# Side-chain substitutions in a nanobody against a Pirellulaceae DUF7674 domain

The surface covered by the nanobody was formed by several helices and their connecting loops in a DUF7674 domain-containing protein from Pirellulaceae. It mixed aromatic and aliphatic side chains with acidic and polar ones, and the binder met it with all three complementarity-determining regions (CDRs) and part of its framework. All structures and binding outcomes described here were computed, and none was measured.

Target sequence: MIDRAEMMQAIVSSCPAFAADYDAFVAEWKDESEIPYYLALGGFAQYVISLLETADRLRLQAAFEMIERLHIEGDKYVREAATTGILESLQNTSLHSQTKPDQFLEFLRPVSLRYWRKLEEFWEKGTIITDD

Starting nanobody: DVQLVESGGGLVQPGGSLRLSCAASGDIFSIQMMGWYRQAPGKQRELVATIMRGGAAEYADSVKGRFTISRDNAKNTVYLQMNSLRPEDTAVYYCNAVDLYRGFKFSRYWGQGTLVTVSS

This is the structural model for those sequences.
């Protein structure tokens, strides 16, 4: 079970090219009692968008395998964070320049794809996102 | 630049309630997170609650079940409903907003603070 305290290290271990960005983020928040985890996940989402921009398919596959692990192996906090922290950020069109959120569909694994579709429904209809 | 203006602080008895609000204005790109921090005299500033653009909220353990954060994205306004207030909640409460840009750039904005005093 991946918990709140382990989540970011698990991400960095699986996606080591994100490590420099993550370390810079942590340094920026060094004077706070803890980092804001949902913002760190937003940074990971930006890293994933950058992989799409450069067509780095191998790192994209690794990123979405890690996101799937967070949904499957994560505790309640981590599963919610993977959806509302990572997937929601990937759907934020303001963070895309030459890319679109729909380009991620081919990389989403089964559990993450279910939550991706629930988020789309939330944005269109205002439905509540629940944990399965 | 983004400006944050808090309101709703004041003096309240233990067990009472207050509702804080904070409106963001200015050159807003994409405010991903809004939240409340607090700082008591002689203490380090601590997180109270945060809320993401999509509604996901986090709370400090010390306020769970007593405080509720919400936001109105159309007004770029965040609210903190504080119930069952305790003397330990006495602090200056600061509104926070984080605008997240492409390339993992962000800007952190802070309000000037609103004082909450919980005293009999």
């Amino acid at each position: 079970m991946i918990d709140r305290a382990e989540m970011m290290q698990a991400i960095v271990s699986s996606c080591p090219a994100f490590a420099a960005d993550y370390d810079a983020f942590v340094a920026e928040w060094k004077d706070e009692s803890e980092i804001p985890y949902y913002l760190a996940l937003g940074g990971f989402a930006q890293y994933v968008i950058s992989l799409l921009e450069t067509a780095d398919r191998l790192r994209l596959q690794a990123a979405f395998e890690m996101i799937e692990r967070l949904h499957i192996e994560g505790d309640k906090y981590v599963r919610e964070a993977a959806t509302t922290g990572i997937l929601e950020s990937l759907q934020n069109t303001s963070l895309h320049s030459q890319t679109k959120p729909d380009q991620f569909l081919e990389f989403l694994r089964p559990v993450s794809l279910r939550y991706w579709r629930k988020l789309e429904e939330f944005w269109e209809k205002g439905t509540i996102i629940t944990d399965d | 630049d983004v400006q944050l203006v808090e309101s709703g602080g004041g003096l309240v008895q233990p067990g009472g309630s207050l509702r804080l609000s904070c409106a963001a204005s200015g050159d807003i790109f994409s405010i991903q997170m809004m939240g409340w921090y607090r700082q008591a005299p002689g203490k380090q500033r601590e997180l109270v609650a945060t809320i993401m653009r999509g509604g996901a909220a986090e709370y400090a353990d010390s306020v769970k079940g007593r405080f509720t954060i919400s936001r109105d994205n159309a007004k770029n306004t965040v609210y903190l409903q504080m119930n069952s207030l305790r003397p330990e909640d006495t602090a200056v409460y600061y509104c926070n907003a984080v605008d997240l840009y492409r390339g993992f750039k962000f800007s952190r904005y802070w309000g000037q603070g609103t004082l909450v005093t919980v005293s009999s």

Residues were numbered sequentially along each chain, without an antibody numbering scheme. Every substitution was made in the binder, and each candidate was compared with its parent, the best design up to that point.

## 1. p.Gln32Asp

Against the starting design, the p.Gln32Asp variant was predicted to win on affinity by a large margin. In CDR1, the glutamine had hydrogen-bonded to target Asn92, whereas the shorter aspartate made no persistent contact. Framework Gln44 gained contacts with target Asp31 and Glu32, but the local changes did not explain so large a gain. This candidate became the parent.

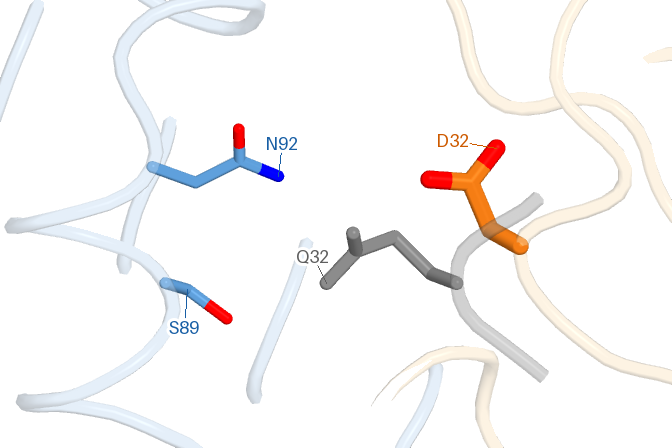
The p.Gln32Asp site with target Ser89 and Asn92, showing the old side chain in gray, the new one in orange and target residues in blue. Here and below, any dashes link polar atoms that lie close in one sampled model; only those that persist from model to model count as bonds in the text.

## 2. p.Leu100Thr, p.Gly103Tyr and p.Phe104Asn

The complex bearing p.Leu100Thr, p.Gly103Tyr and p.Phe104Asn was predicted to be much looser than the parent's. In CDR3, Leu100 had packed against target Leu39 and Gln46, and Phe104 against target Phe18, Asp21, Phe25 and Gly43. Their polar replacements lost this packing, and the backbone hydrogen bonds from positions 103 and 104 to target Gln46 disappeared. Reduced hydrophobic burial probably contributed, although no substitution was isolated. The parent was retained.

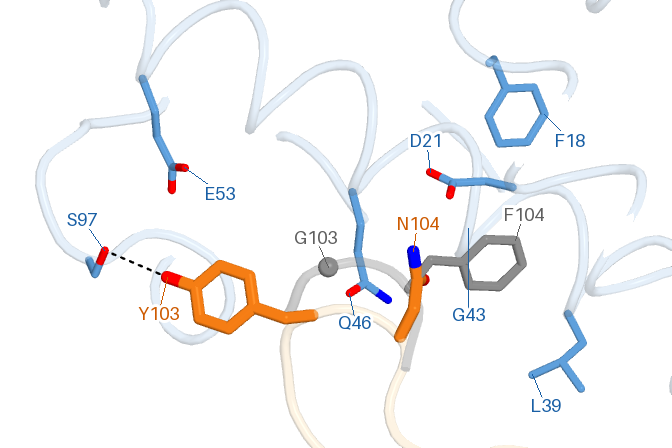
The p.Phe104Asn and p.Gly103Tyr sites with target Phe18, Asp21, Gly43 and Gln46.

## 3. p.Arg108Gly

Modelling indicated that p.Arg108Gly greatly destabilized the complex. The CDR3 arginine had lain against target Trp29, formed a salt bridge with target Glu32 and hydrogen-bonded to the backbone of target Glu28. Glycine kept none of these contacts, suggesting that a side chain was needed here, and was not adopted.

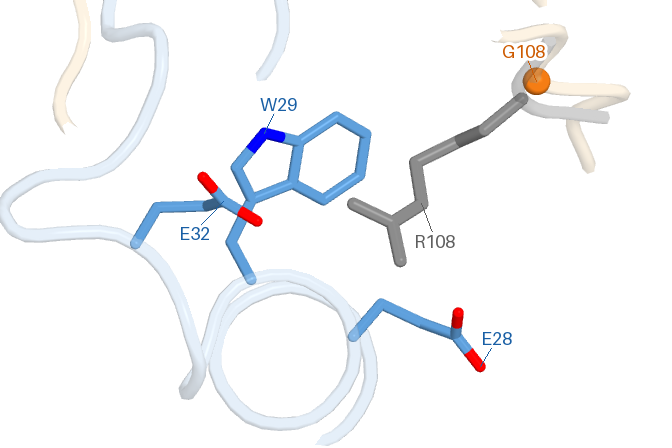
The p.Arg108Gly site with target Glu28, Trp29 and Glu32.

## 4. p.Glu58Asp

Against the parent, the p.Glu58Asp variant won on predicted affinity. In CDR2, aspartate preserved the packing against target Tyr38 and Tyr77 and the hydrogen bond to Tyr77, giving up only the contact with target Tyr37. It also restored a salt bridge to target Arg4, present in the starting design but absent from the parent. The shorter side chain may have positioned the same charge more favorably, and it was carried forward.

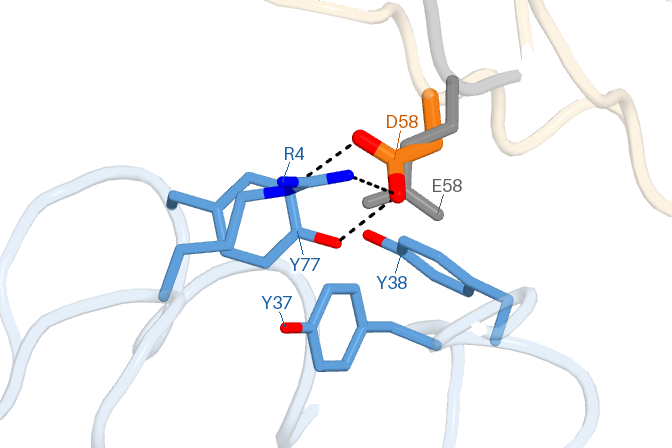
The p.Glu58Asp site with target Arg4, Tyr37, Tyr38 and Tyr77.

## 5. p.Leu100Lys

The complex bearing p.Leu100Lys was expected to be much looser than the parent's. Leucine had packed against target Leu39, but lysine found no stable partner, and binder Phe104 lost its backbone hydrogen bond to target Gln46. Together with the earlier threonine, this suggested that position 100 needed a nonpolar side chain. Leucine was kept.

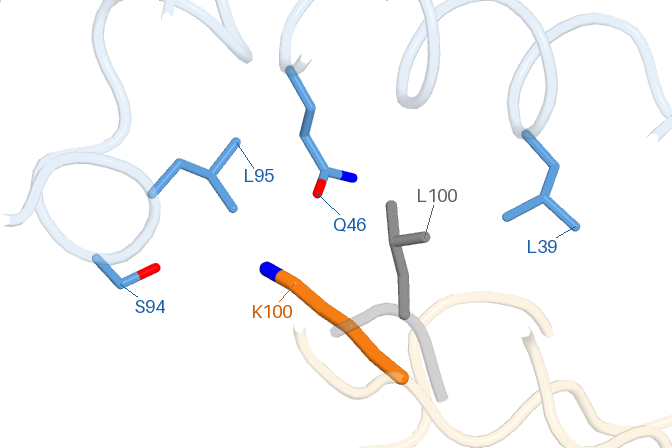
The p.Leu100Lys site with target Leu39, Gln46, Ser94 and Leu95.

## 6. p.Arg102Pro, p.Phe104Leu and p.Arg108Tyr

Together, p.Arg102Pro, p.Phe104Leu and p.Arg108Tyr were predicted to destabilize the complex. Proline removed a hydrogen bond to target Ser97. Leu104 still reached target Asp21 and Gly43, but not Phe18 or Phe25, and its backbone bond to target Gln46 was lost. Tyr108 packed against target Glu28 and Trp29 without the arginine's polar interactions. The cost could not be apportioned among these changes, and the parent stood.

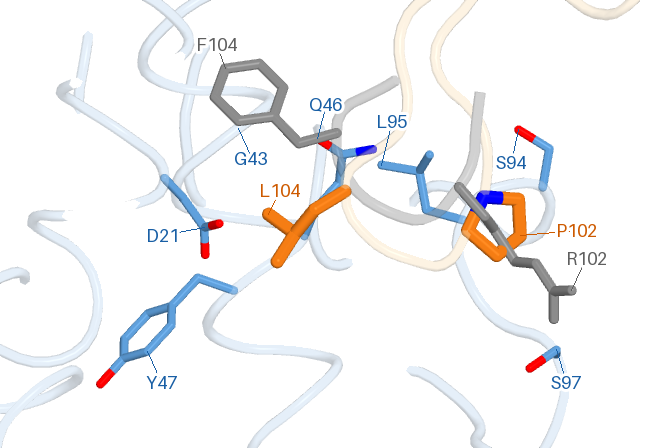
The p.Phe104Leu and p.Arg102Pro sites with target Asp21, Gly43, Gln46 and Ser97.

## 7. p.Gly54Ala and p.Ala56Gly

The variant combining p.Gly54Ala and p.Ala56Gly beat the parent on predicted affinity. In CDR2, Gly54 had only grazed target Glu88, whereas alanine bonded to it through the backbone and packed against target Phe122 and Trp123. Position 56 exchanged its packing on target Tyr38 for marginal contacts, and binder Asp32 gained a hydrogen bond to target Asn92. Moving a methyl group between the two positions may have seated the loop better. Both substitutions were carried forward.

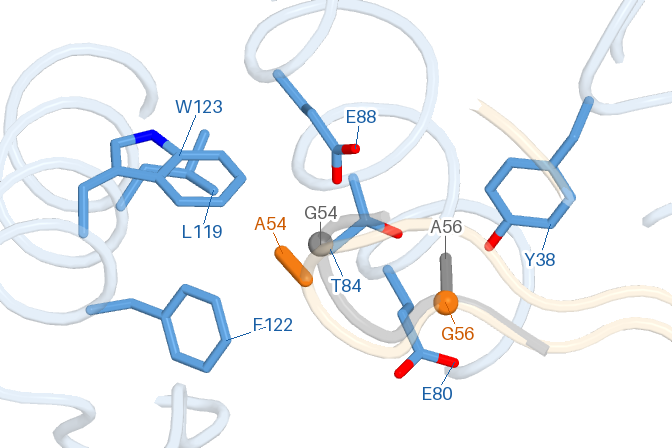
The p.Gly54Ala and p.Ala56Gly sites, with the old binder laid onto the new pose, beside target Tyr38, Glu88, Phe122 and Trp123.

## 8. p.Gly56Ile

The modelled complex bearing p.Gly56Ile was much looser than the parent's. Isoleucine packed against target Tyr38 and Thr84, which glycine had only brushed, but binder Ala54 lost its backbone hydrogen bond to target Glu88. The branched side chain probably displaced the loop, costing more than the added packing returned. Glycine was retained.

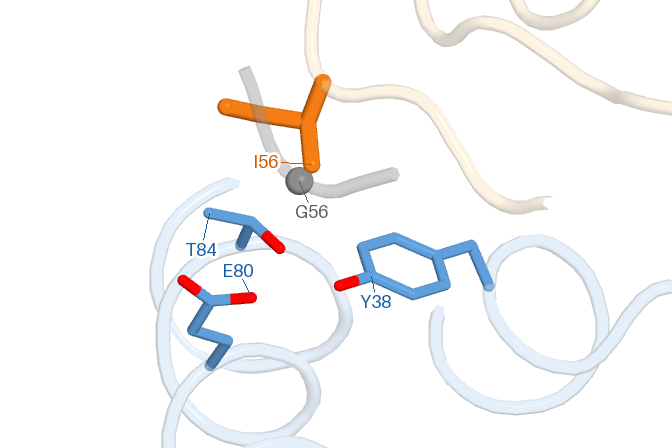
The p.Gly56Ile site with target Tyr38, Glu80 and Thr84.

## 9. p.Tyr101Phe

The p.Tyr101Phe substitution left the predicted stability of the complex essentially unchanged. Both rings made only glancing contact with target Gln46 and Leu95, so the hydroxyl of this CDR3 tyrosine appeared to contribute little. The parent was kept.

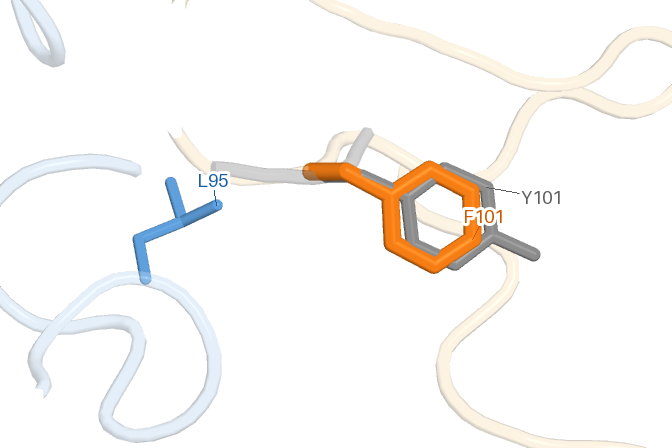
The p.Tyr101Phe site with target Leu95.

## 10. p.Arg102Pro, p.Phe104Pro and p.Phe106Tyr

Against the parent, the variant with p.Arg102Pro, p.Phe104Pro and p.Phe106Tyr won on computed affinity. Phe106 had packed against target Phe25 and Trp29; tyrosine packed against target Phe25, Glu28 and Leu39 and hydrogen-bonded to Glu28 and Trp29. Pro102 kept contact with target Leu95 but not Ser97, while Pro104 gave up the phenylalanine's packing and its backbone bond to target Gln46. The new hydrogen bonds, perhaps aided by a stiffer loop, may have outweighed these losses. None was tested alone, and all three entered the parent.

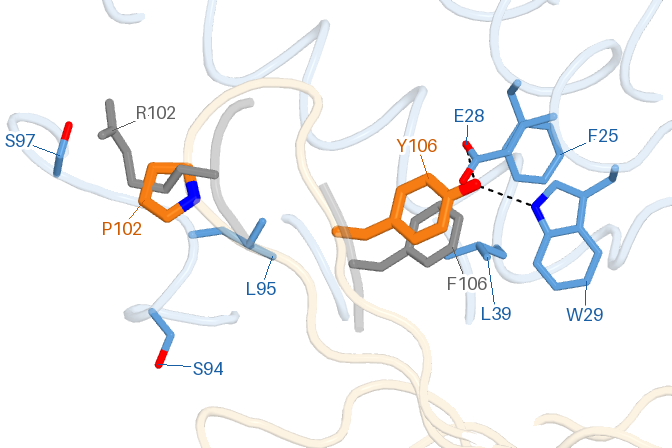
The p.Phe106Tyr and p.Arg102Pro sites with target Phe25, Glu28, Trp29, Leu39 and Leu95.

## 11. p.Ser30Gln, p.Gly56Arg and p.Ala57Phe

The complex bearing p.Ser30Gln, p.Gly56Arg and p.Ala57Phe was predicted to be far looser than the parent's. Gln30 gained a hydrogen bond to target Ser94, Arg56 packed against target Tyr38 and Thr84, and Phe57 remained peripheral. However, binder Met52 and Arg53 lost their contacts with target Glu88. This resembled the effect of isoleucine and suggested crowding at position 56, although the other substitutions could have contributed. None was retained.

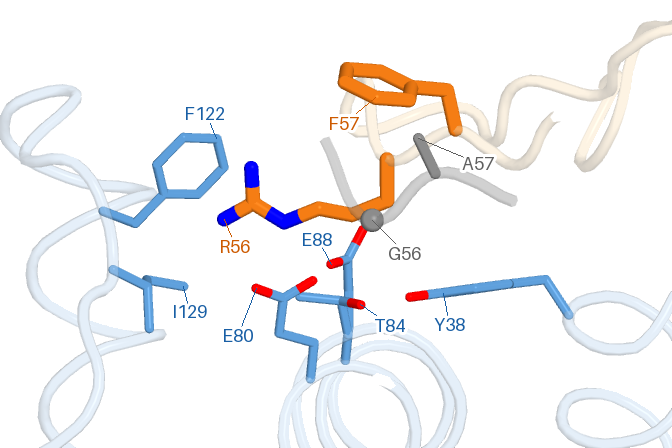
The p.Gly56Arg and p.Ala57Phe sites with target Tyr38, Glu80, Thr84 and Glu88.

## 12. p.Met33Arg

The p.Met33Arg substitution was computed to destabilize the complex strongly. The CDR1 methionine had packed against target Tyr38 and Leu39. Arginine instead hydrogen-bonded to target Ser89 and the backbone of Tyr38, which probably did not repay the lost packing and the cost of placing a charge in nonpolar surroundings. Methionine was kept.

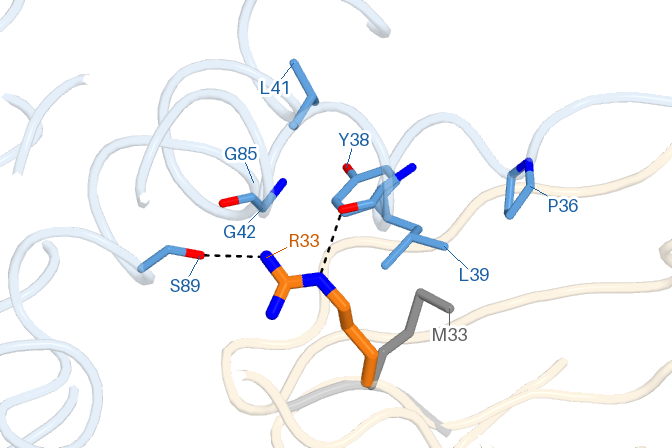
The p.Met33Arg site with target Tyr38, Leu39 and Ser89.

## 13. p.Gly103Arg, p.Pro104Glu and p.Arg108Asn

The variant with p.Gly103Arg, p.Pro104Glu and p.Arg108Asn roughly tied with the parent on predicted affinity. Position 103 traded its backbone bond to target Gln46 for a salt bridge with target Glu53, while Glu104 brought a like charge near target Asp21. Asn108 lost the arginine's salt bridge to target Glu28 but, unlike the earlier glycine, still packed against target Trp29. Gains and losses may have cancelled, and the parent stood.

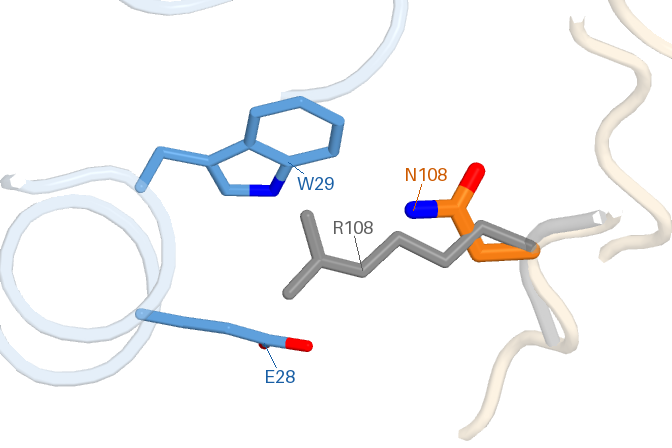
The p.Arg108Asn site with target Glu28 and Trp29.

## 14. p.Met33Ile and p.Gly56Trp

The complex bearing p.Met33Ile and p.Gly56Trp was expected to be much looser than the parent's. Ile33 kept contact with target Leu39 but not Tyr38. Trp56 reached target Thr84 and Ile129, while binder Arg53 lost both its backbone bond to target Glu88 and its packing on target Trp123. Bulk at position 56 again seemed to dislodge CDR2, though isoleucine may have shared the cost. Neither was adopted.

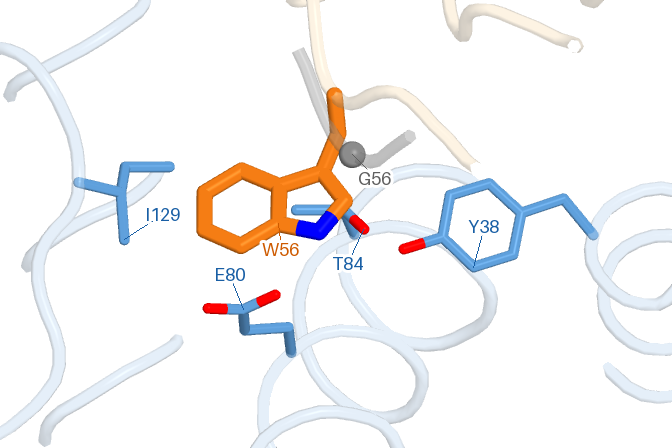
The p.Gly56Trp site with target Tyr38, Glu80, Thr84 and Ile129.

## 15. p.Phe29Thr, p.Met52Phe and p.Pro102Ile

In combination, p.Phe29Thr, p.Met52Phe and p.Pro102Ile destabilized the modelled complex. Position 29 in CDR1 lost its packing against target Ser94. Phe52 added target Leu39 and Thr84 to the methionine's contacts with Tyr38 and Glu88, and Ile102 reached target Ser97 as well as Leu95. Binder Met33, however, shifted from target Tyr38 to Pro36. The contacts did not single out a cause, and the parent was retained.

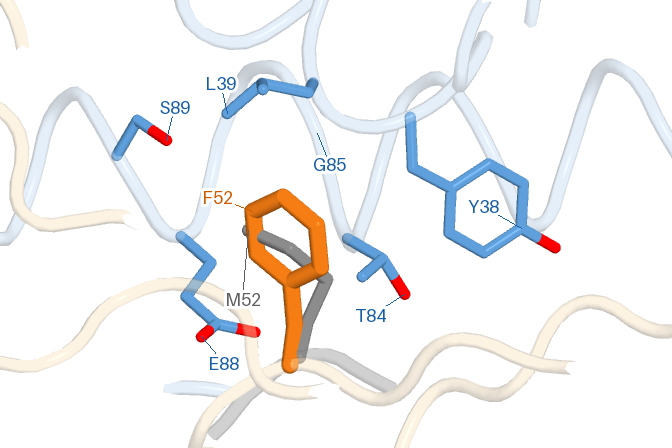
The p.Met52Phe site with target Tyr38, Leu39, Thr84 and Glu88.

## 16. p.Ala54Tyr

Against the parent, the p.Ala54Tyr variant lost heavily on predicted affinity. Tyrosine still packed against target Phe122 and Trp123, and also against Glu88, but the backbone hydrogen bonds from binder positions 53 and 54 to target Glu88 were both lost. The ring was probably too large to let the backbone approach closely, and alanine was kept.

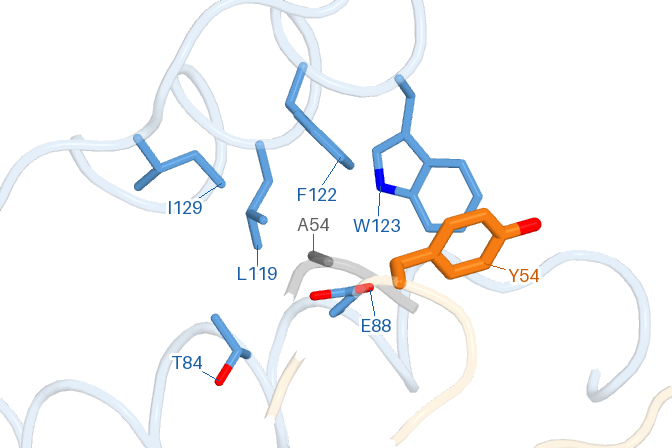
The p.Ala54Tyr site with target Glu88, Phe122 and Trp123.

## 17. p.Arg53Lys, p.Ala54Phe and p.Gly56Tyr

The complex bearing p.Arg53Lys, p.Ala54Phe and p.Gly56Tyr was predicted to be far looser than the parent's. Lys53 lost the arginine's packing on target Trp123, Phe54 lay against target Glu88 and Trp123, and Tyr56 against target Tyr38 and Glu80. Both backbone bonds to Glu88 again disappeared, consistent with the crowding inferred at positions 54 and 56. The set was discarded.

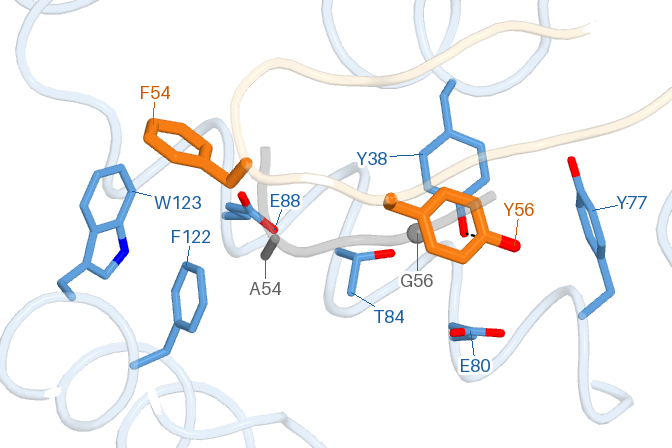
The p.Ala54Phe and p.Gly56Tyr sites with target Tyr38, Glu80, Glu88 and Trp123.

## 18. p.Tyr101Glu and p.Pro102Ser

Together, p.Tyr101Glu and p.Pro102Ser left the computed stability of the complex about the same. Position 101 kept its backbone hydrogen bond to target Gln46, which did not require a particular side chain, and serine touched target Leu95 as proline had. Both positions appeared tolerant, and the parent was retained.

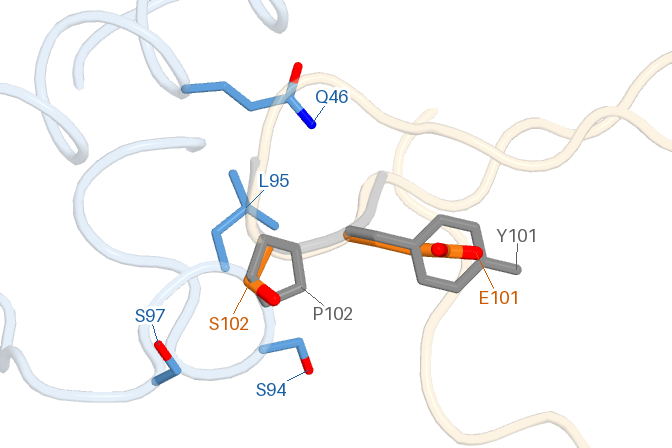
The p.Pro102Ser and p.Tyr101Glu sites with target Gln46 and Leu95.

## The best design and the preferences of the target

Candidate 10 was the best design overall and was predicted to bind far more tightly than the starting nanobody, with a confidently modelled interface. It carried p.Gln32Asp, p.Gly54Ala, p.Ala56Gly, p.Glu58Asp, p.Arg102Pro, p.Phe104Pro and p.Phe106Tyr.

Final nanobody: DVQLVESGGGLVQPGGSLRLSCAASGDIFSIDMMGWYRQAPGKQRELVATIMRAGGADYADSVKGRFTISRDNAKNTVYLQMNSLRPEDTAVYYCNAVDLYPGPKYSRYWGQGTLVTVSS

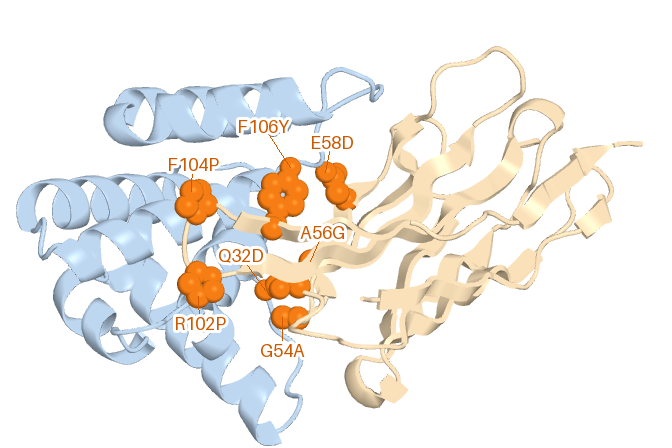
The whole final complex, with the target in pale blue, the binder in pale orange and the side chains that differ from the start as orange spheres.

In CDR2, the predictions favored a compact loop with backbone hydrogen bonds to target Glu88: alanine at 54 against target Phe122 and Trp123, and glycine at 56. Aspartate was preferred at 58, beside target Arg4 and Tyr77. In CDR1, they favored methionine at 33 against target Tyr38 and Leu39, and aspartate at 32, although the reason for the latter remained unclear.

In CDR3, they favored nonpolar leucine at 100, a side chain at 108 that covered target Trp29 and, as part of a combined change, tyrosine at 106 bonding to target Glu28 and Trp29. Positions 101 to 104 accepted varied side chains in some combinations, while the loop's backbone bonded to target Gln46. Framework residues 44, 45 and 47, never substituted, held the target loop around Glu32.

The predictions disfavored positive charge at binder positions 33 and 100, glycine at 108 and, most consistently, bulky side chains at 54 or 56, where added packing repeatedly came at the expense of backbone hydrogen bonding to target Glu88.